Q: The starting design is an antibody Fv against a bacterial DUF4160 domain-containing protein. How does it sit?

Target: MGRKRVGGSTFVWFAGDHPPLHVHIYDAKDRFIGRWDIEHQRPMDDFEVSQKPRKALQAAGYSKEE

Starting design: VH: QVQLVQSGAEVKKPGASVKVSCKASGYTITLYIMNWMRQAPGQGLEWMGWIVRILDDITYADKFQGRVTFTLDTSISTAYMELSRLRSDDTAVYYCARGMQSSGKKTQQKWGQGTLVTVSS VL: DVVMTQSPLSLPVTLGQPASISCRSSQSLVDPDGYSLLHWYLQKPGQSPQLLIYLASKRAWGVPDRFSGSGSGTDFTLKISRVEAEDVGVYYCMQALQFPHTFGQGTKLEIK

In silico complex, binder last:
């Protein structure tokens, strides 16, 4: 299990090798927000990516949005 | 169109190091898992570890910890595996393999062609 | 380490007949997302391994439908409904749930 904290969000990933490559997103209070699909650059769980997680994804390098 | 092309066979003496290259084309190597495996002659497959640049995750199997280093040179889309303090039981074919990629229902995993490393006195 | 045990290790088969290979793990392979992280590979003579089945039961792109995978948790099976000459090689199961990822010993399939 890997972990990275950026911009008030915590990103978590596991040792599993299965598609797509993704991270689990937790907010500043360690509440699960959803999963981000790195391979396809989109959320996985039909959640809306609010401004704070969106900026954290970009700062962590998981989002290529411009 | 994804290809992984590895460097050529090498013959090494015990105590030396080897650095195997794996040149990737047809995708962005920083966005995917890169696995390294090996296979001793006549034996099964053994996972050595992976490097996942986008996650800053480099993980080595415990038996190689301290002797193996994975790196990427993104300017030439090339992954490297370096194994030091070689011994005769390190003789194997070494493989790079990208993590599984899925596009709709087209799930694939590409492997390099393998690099034979022979360690003999 | 998760131990992967394959059976049989040698599998002579008559061309056109079915084949079945068993793989058992020392621990459950179910991940937090509910997938069984068990994959099957074929290594044909002189070639790199190729992915056949991922997540226990899903066929990789380009794999013929005579190959099927089943099982969950700790017990998994690869089946070939009708063996063809091109199916000769060594079959490996692999768990990708825990580090280090580990392979079974291999099952050598031969035409008898």
């Amino acid at each position: 299990m890997g972990r990275k904290r950026v911009g008030g969000s915590t990103f978590v990933w596991f040792a599993g090798d299965h598609p797509p490559l993704h991270v689990h997103i937790y907010d500043a209070k360690d509440r699960f927000i959803g999963r981000w699909d790195i391979e396809h650059q989109r959320p996985m769980d039909d959640f809306e990516v609010s401004q704070k997680p969106r900026k954290a994804l970009q700062a962590a390098g998981y989002s290529k949005e411009e | 169109q994804v290809q992984l092309v590895q460097s050529g066979a090498e013959v090494k003496k015990p105590g030396a190091s080897v650095k195997v290259s794996c040149k990737a084309s047809g995708y962005t190597i920083t966005l995917y898992i890169m696995n390294w495996m090996r296979q001793a002659p006549g034996q099964g497959l053994e996972w050595m570890g992976w490097i996942v640049r986008i996650l800053d995750d480099i993980t080595y199997a415990d038996k190689f910890q301290g002797r193996v280093t994975f790196t990427l040179d993104t300017s030439i889309s090339t992954a490297y595996m370096e194994l030091s303090r070689l011994r005769s039981d390190d003789t194997a074919v070494y493989y790079c393999a990208r993590g599984m990629q899925s596009s709709g229902k087209k799930t694939q995993q590409k492997w390099g062609q393998g690099t034979l490393v022979t360690v003999s006195s | 380490d998760v131990v992967m045990t394959q059976s049989p290790l040698s599998l002579p088969v008559t061309l056109g007949q079915p084949a079945s290979i068993s793989c058992r793990s020392s621990q459950s392979l179910v991940d937090p997302d509910g997938y069984s992280l068990l994959h099957w590979y074929l290594q044909k003579p002189g070639q790199s391994p190729q992915l056949l089945i991922y997540l226990a039961s899903k066929r990789a792109w380009g794999v013929p439908d005579r190959f099927s995978g089943s099982g969950s948790g700790t017990d998994f099976t690869l089946k070939i409904s009708r063996v063809e000459a091109e199916d000769v090689g060594v079959y490996y199961c692999m768990q990708a749930l825990q580090f280090p990822h580990t392979f079974g010993q291999g099952t050598k399939l031969e035409i008898k």

A: With each chain numbered sequentially, heavy and light close around the target loop from Phe14 to Pro19. Heavy CDR-H2 covers a hydrophobic patch of target Trp13, Leu21, Ile38 and Tyr62, while light Asp33 pairs with target Arg35. These structures and the binding effects that follow are computed predictions, not measurements.

Q: What comes of heavy S102T with light D33R/L97W?

A: The design scores far below the start, and no reliable pose emerges. Light Asp33 has a salt bridge to target Arg35 and a hydrogen bond to His22. Arginine there could repel Arg35, though the other mutations may contribute.

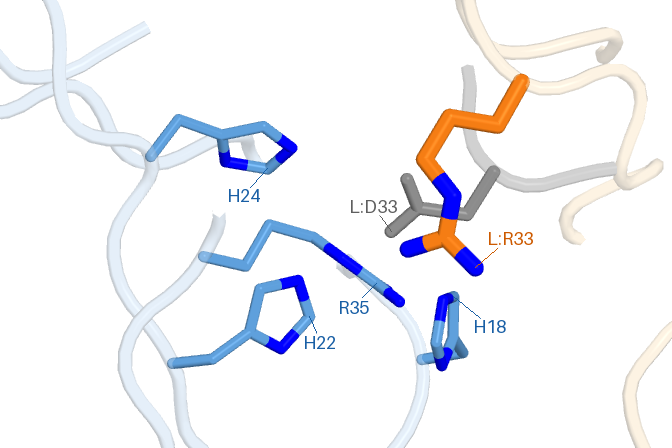
Light D33R, with the old side chain gray, the new one orange, and target His18, His22, His24 and Arg35 blue. Throughout, dashed lines are the polar contacts of just the one model drawn; the text follows the consensus of the predictions, so the two can differ.

Q: And heavy L55R/G99I/S103R?

A: The predicted effect is negative, with the pose uncertain. Heavy Leu55 normally rests against target Trp13 and Tyr62, where burying a charge could be costly.

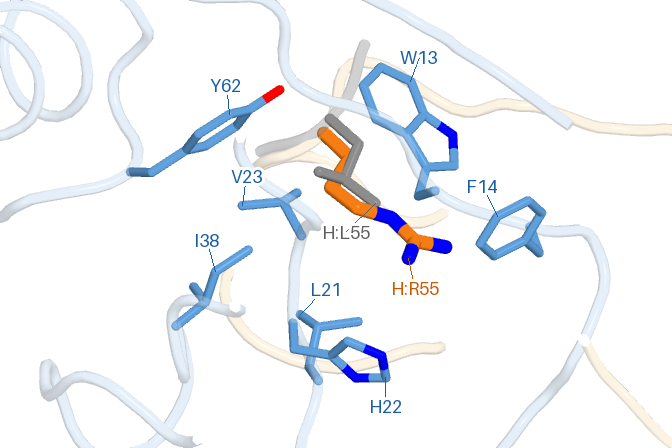
Heavy L55R beside target Trp13, Leu21, Ile38 and Tyr62.

Q: How does heavy L55V/Q101H/Q109R fare?

A: It scores below the start and cannot be placed with confidence. Both original glutamines only graze the target, so the shorter reach of valine toward target Trp13 and Tyr62 is one possible cause.

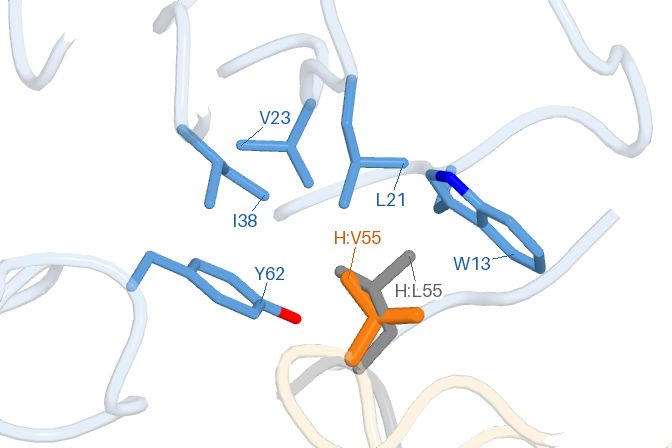
Heavy L55V with target Trp13, Ile38 and Tyr62.

Q: What about light L37S/F99V?

A: It scores about level with the start, which remains the running best. The smaller side chains give up packing on target Ala15, Gly16 and His18. Meanwhile heavy Met100 gains contact with target Asp17, and light Ala96 moves its backbone hydrogen bond from target Asp17 to Gly16, perhaps compensating.

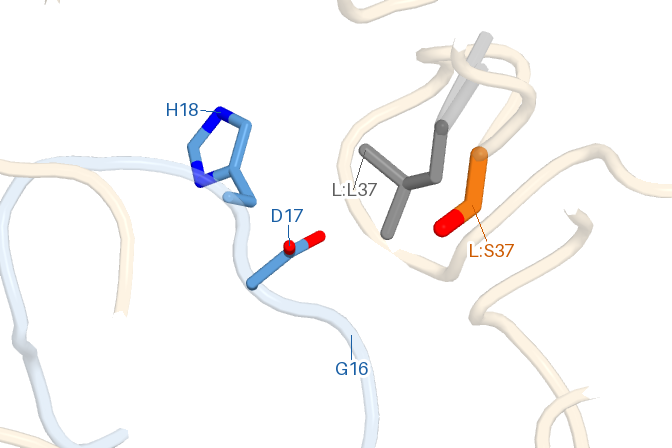
Light L37S near target Gly16, Asp17 and His18.

Q: What does heavy M100L/Q101S do?

A: Its predicted effect is positive, making this the running best. Heavy Leu100 keeps methionine's packing on target Pro19 and adds a backbone hydrogen bond to Asp17. Heavy Ser101, like the glutamine before it, only brushes the target. Together they may seat the CDR-H3 backbone better.

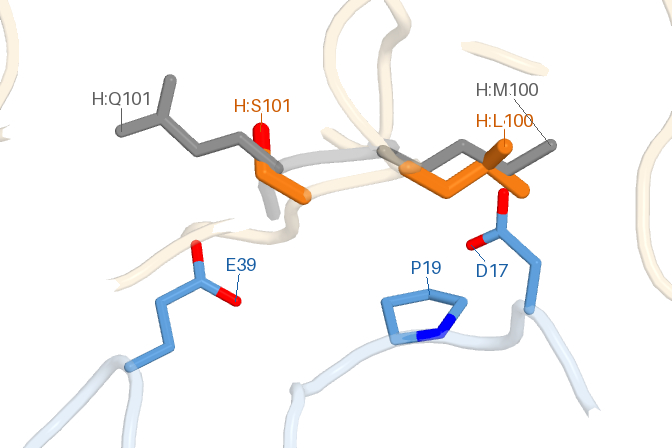
Heavy M100L/Q101S with target Asp17, Pro19 and Glu39.

Q: Suppose heavy S102T/S103Y is added?

A: The predicted effect is neutral, and neither is kept. Heavy Thr102 preserves the hydrogen bonds to target Glu39 and His40, which involve backbone, and heavy Tyr103 finds no lasting partner, just like the serine it replaces.

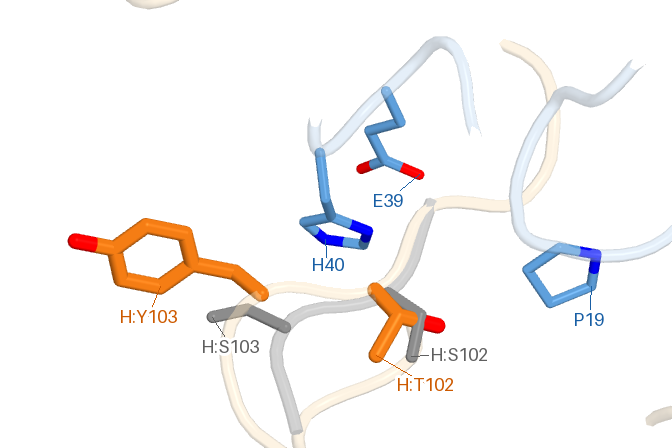
Heavy S102T/S103Y near target Pro19, Glu39 and His40.

Q: Where does heavy I54L/L55F land?

A: Below the running best. Heavy Phe55 extends its packing to target Leu21, Val23 and Ile38, but heavy position 54 loses target Gly61, and heavy Val52 loses target Leu21. The ring may displace its neighbours, so touching more residues need not mean fitting better.

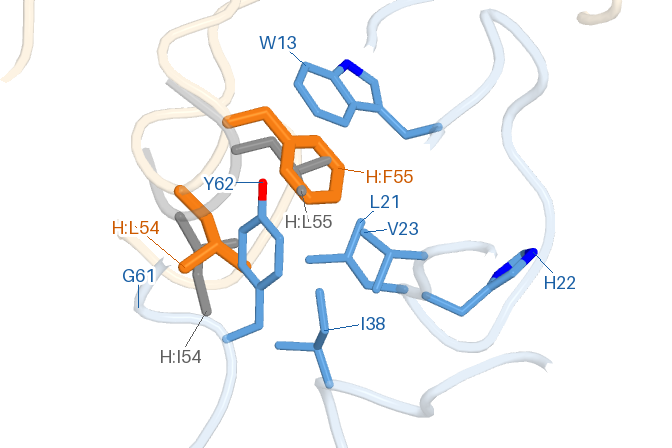
Heavy I54L/L55F among target Trp13, Leu21, Val23, Ile38, Gly61 and Tyr62.

Q: And heavy W50A with light D33L/L37Q?

A: The predicted effect is strongly negative, leaving no dependable pose. The design removes a large ring from target Ala15, an acid from Arg35, and a hydrophobic side chain from Gly16 and His18. Their separate costs are unknown.

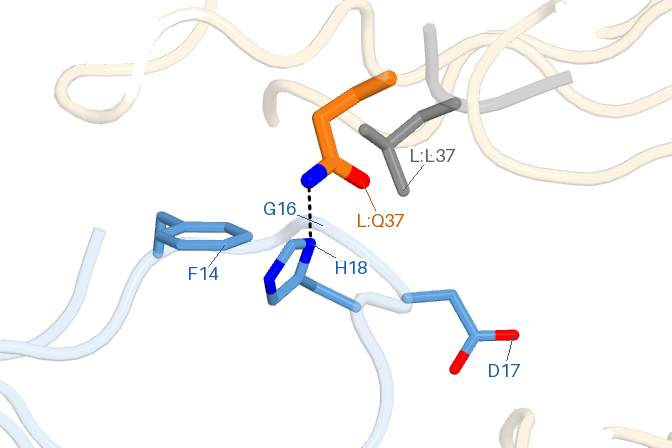
Light L37Q beside target Phe14, Gly16, Asp17 and His18.

Q: How about light L37I/L97V?

A: This scores above the running best and takes its place. Light Ile37 still packs against target His18 but no longer Gly16, while light Val97 stays peripheral. Light Asp33 regains a hydrogen bond to target His22, hinting at a small shift in CDR-L1, though the contacts do not clearly explain the gain.

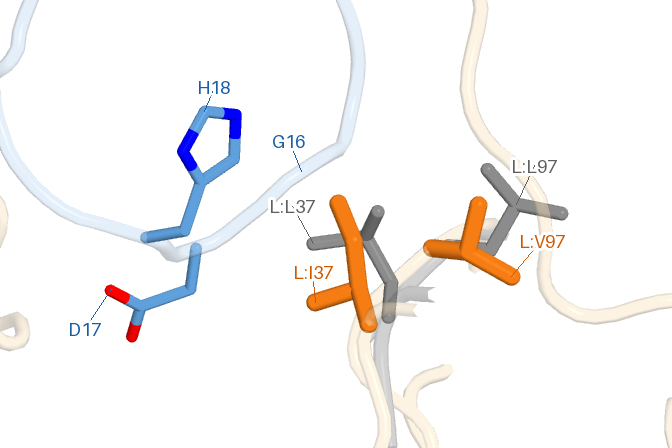
Light L37I/L97V with target Gly16, Asp17 and His18.

Q: What happens with heavy D56Q/S101G?

A: The pair has a negative predicted effect. Neutral glutamine forfeits the salt bridge from heavy Asp56 to target Lys4. Heavy Gly101 grazes the same residues as serine but may loosen the loop. Either could matter.

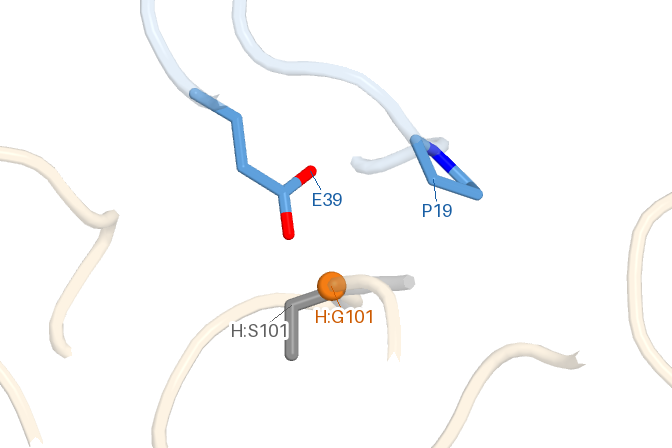
Heavy S101G near target Pro19 and Glu39.

Q: And heavy T28D/Y32H with light D33E?

A: The predicted effect is positive, and all three carry forward. Heavy Asp28 forms a salt bridge to target Lys64, where threonine has no steady contact, and heavy His32 keeps tyrosine's packing on target Glu39. The longer light Glu33 retains the bonds to target His22, His24 and Arg35 and adds packing on His24. Elsewhere, heavy Ser101 gains a hydrogen bond to target Glu39, while light Asp31 loses one to target His18. Both new acids plausibly help, but neither is isolated.

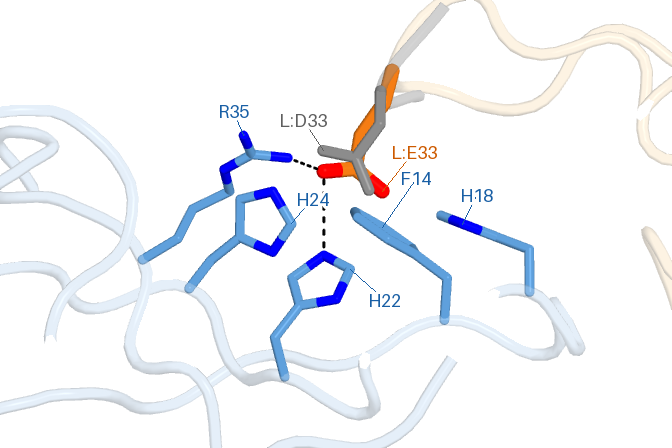
Light D33E beside target His18, His22, His24 and Arg35.

Q: What is the result of heavy I54F/L55F/L100W?

A: It scores far below the running best, without a trustworthy pose. Heavy Ile54 and Leu55 already fit against target Ile38 and Tyr62, and heavy Leu100 against target Pro19, so the aromatic replacements may overcrowd the interface.

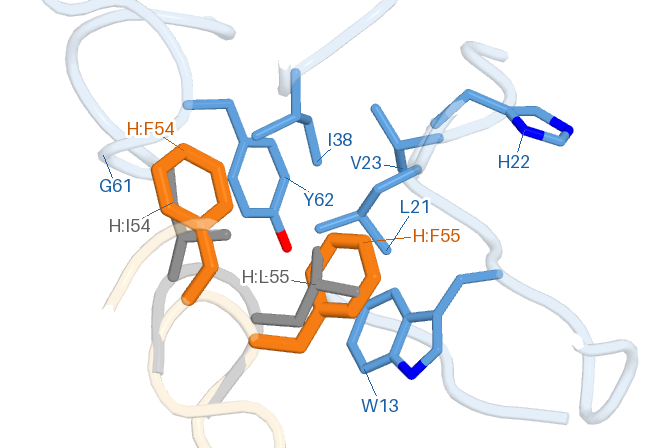
Heavy I54F/L55F with target Trp13, Ile38, Gly61 and Tyr62.

Q: How does heavy G99T with light F99N compare?

A: Its predicted effect is strongly negative. Heavy Thr99 gains a hydrogen bond to target Asp17, but heavy Asn35 and Ile33 lose their contacts with that residue. Light Asn99 also gives up phenylalanine's packing on target Ala15. An earlier design with valine loses that packing yet scores level, so disruption around Asp17 or asparagine's polarity seems the likelier cause.

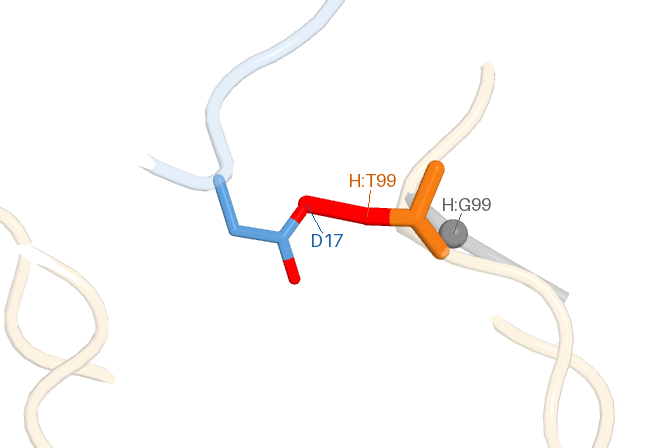
Heavy G99T next to target Asp17.

Q: What about heavy D28T/L100M/S101Q?

A: Restoring these starting residues scores far below the running best. Target Lys64 loses its salt bridge and its packing with heavy Leu31, and heavy Gln101 touches target Glu39 without serine's hydrogen bond. Heavy Met100 keeps the backbone bond to target Asp17, so that bond does not require leucine. The losses at Lys64 and Glu39 offer the better explanation.

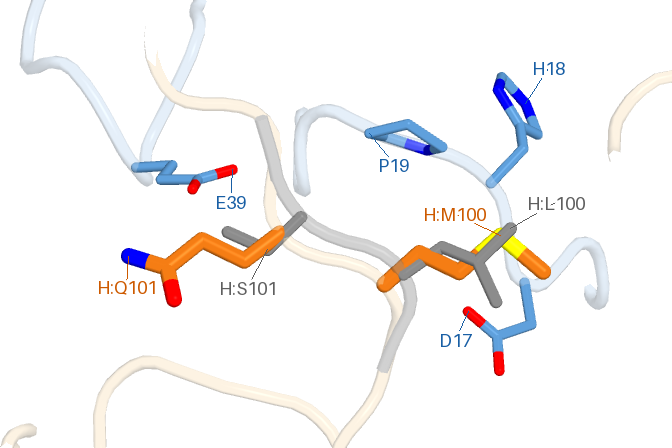
Heavy L100M/S101Q near target Asp17, Pro19 and Glu39.

Q: And heavy L31R/I54V?

A: The predicted effect is roughly neutral, so the running best stands. Heavy Arg31 adds a hydrogen bond to the backbone of target Ile38 and packing on Gln41, but brings positive charge near Lys64. Heavy Val54 loses target Gly61 and Tyr62. Gains and losses may cancel.

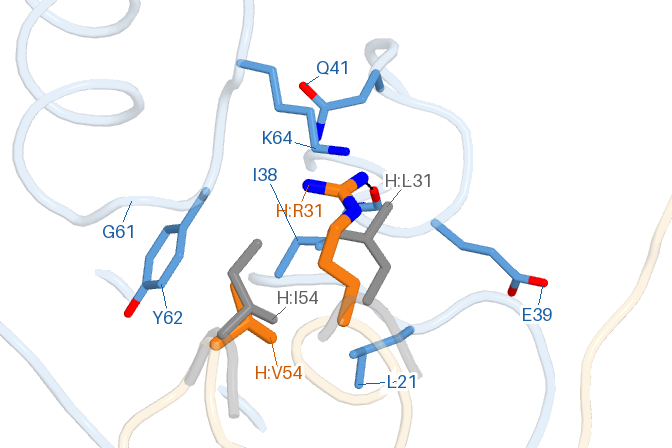
Heavy L31R/I54V with target Ile38, Gln41, Gly61, Tyr62 and Lys64.

Q: What does heavy I54V/L55T give?

A: A design scoring far below the running best. Heavy Val54 loses target Gly61, heavy Thr55 loses target Ile38 and Tyr62, and heavy Asp57 no longer hydrogen-bonds to target Trp13. Since I54V also appears in the preceding neutral design, suspicion falls on the small, polar threonine in a hydrophobic patch.

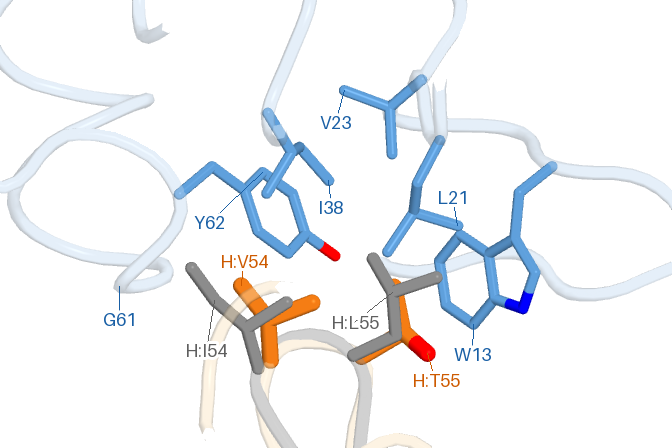
Heavy I54V/L55T beside target Trp13, Ile38, Gly61 and Tyr62.

Q: How does light E33Y/Y35L fare?

A: The predicted effect is negative. Light Tyr33 still contacts target His24 and Arg35 but lacks the salt bridge and the hydrogen bond to His22. Light Leu35 scarcely reaches target His18, where the tyrosine ring packs. Both losses may count.

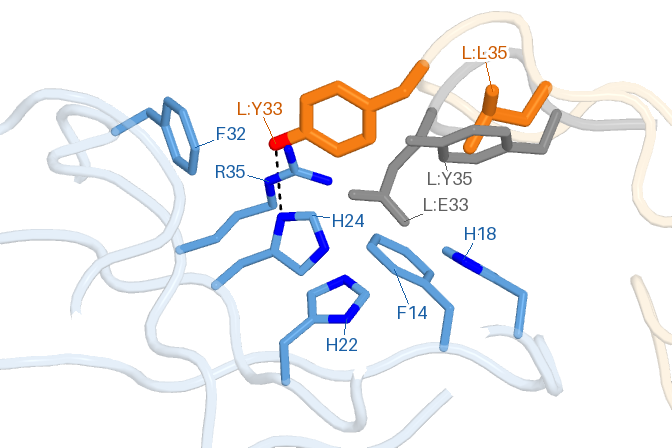
Light E33Y/Y35L with target His18, His22, His24 and Arg35.

Q: Which design is best overall?

A: The one combining heavy T28D/Y32H/M100L/Q101S with light D33E/L37I/L97V. It scores far above the start, and its interface is predicted with confidence.

Final design: VH: QVQLVQSGAEVKKPGASVKVSCKASGYDITLHIMNWMRQAPGQGLEWMGWIVRILDDITYADKFQGRVTFTLDTSISTAYMELSRLRSDDTAVYYCARGLSSSGKKTQQKWGQGTLVTVSS VL: DVVMTQSPLSLPVTLGQPASISCRSSQSLVDPEGYSILHWYLQKPGQSPQLLIYLASKRAWGVPDRFSGSGSGTDFTLKISRVEAEDVGVYYCMQAVQFPHTFGQGTKLEIK

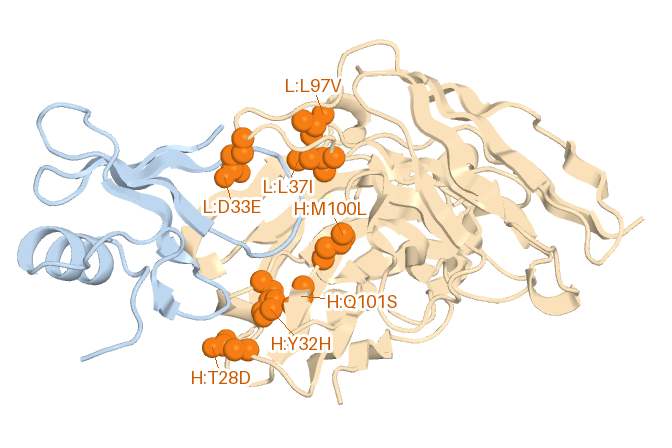
The whole final complex, with the target pale blue, the binder pale orange, and side chains that differ from the start as orange spheres.

Q: What does this target want from a binder?

A: The predictions favor acids at heavy 28 and light 33, facing target Lys64 and Arg35, and medium aliphatic side chains on the hydrophobic patch, as with heavy Ile54 and especially Leu55. Around the target's Phe14 to Pro19 loop, they favor packing from heavy Trp50 and Leu100 and light Tyr35 and Ile37, with hydrogen bonds from heavy Asn35 and light His39, Ala96 and His101. Small, polar heavy Ser101 and Ser102 suit the stretch at target Glu39 and His40.

They argue against removing those acids, putting charged, smaller or aromatic residues at heavy 55, and enlarging heavy Gly99 beside target Asp17. Because the mutations come in groups, each single-position preference remains an inference.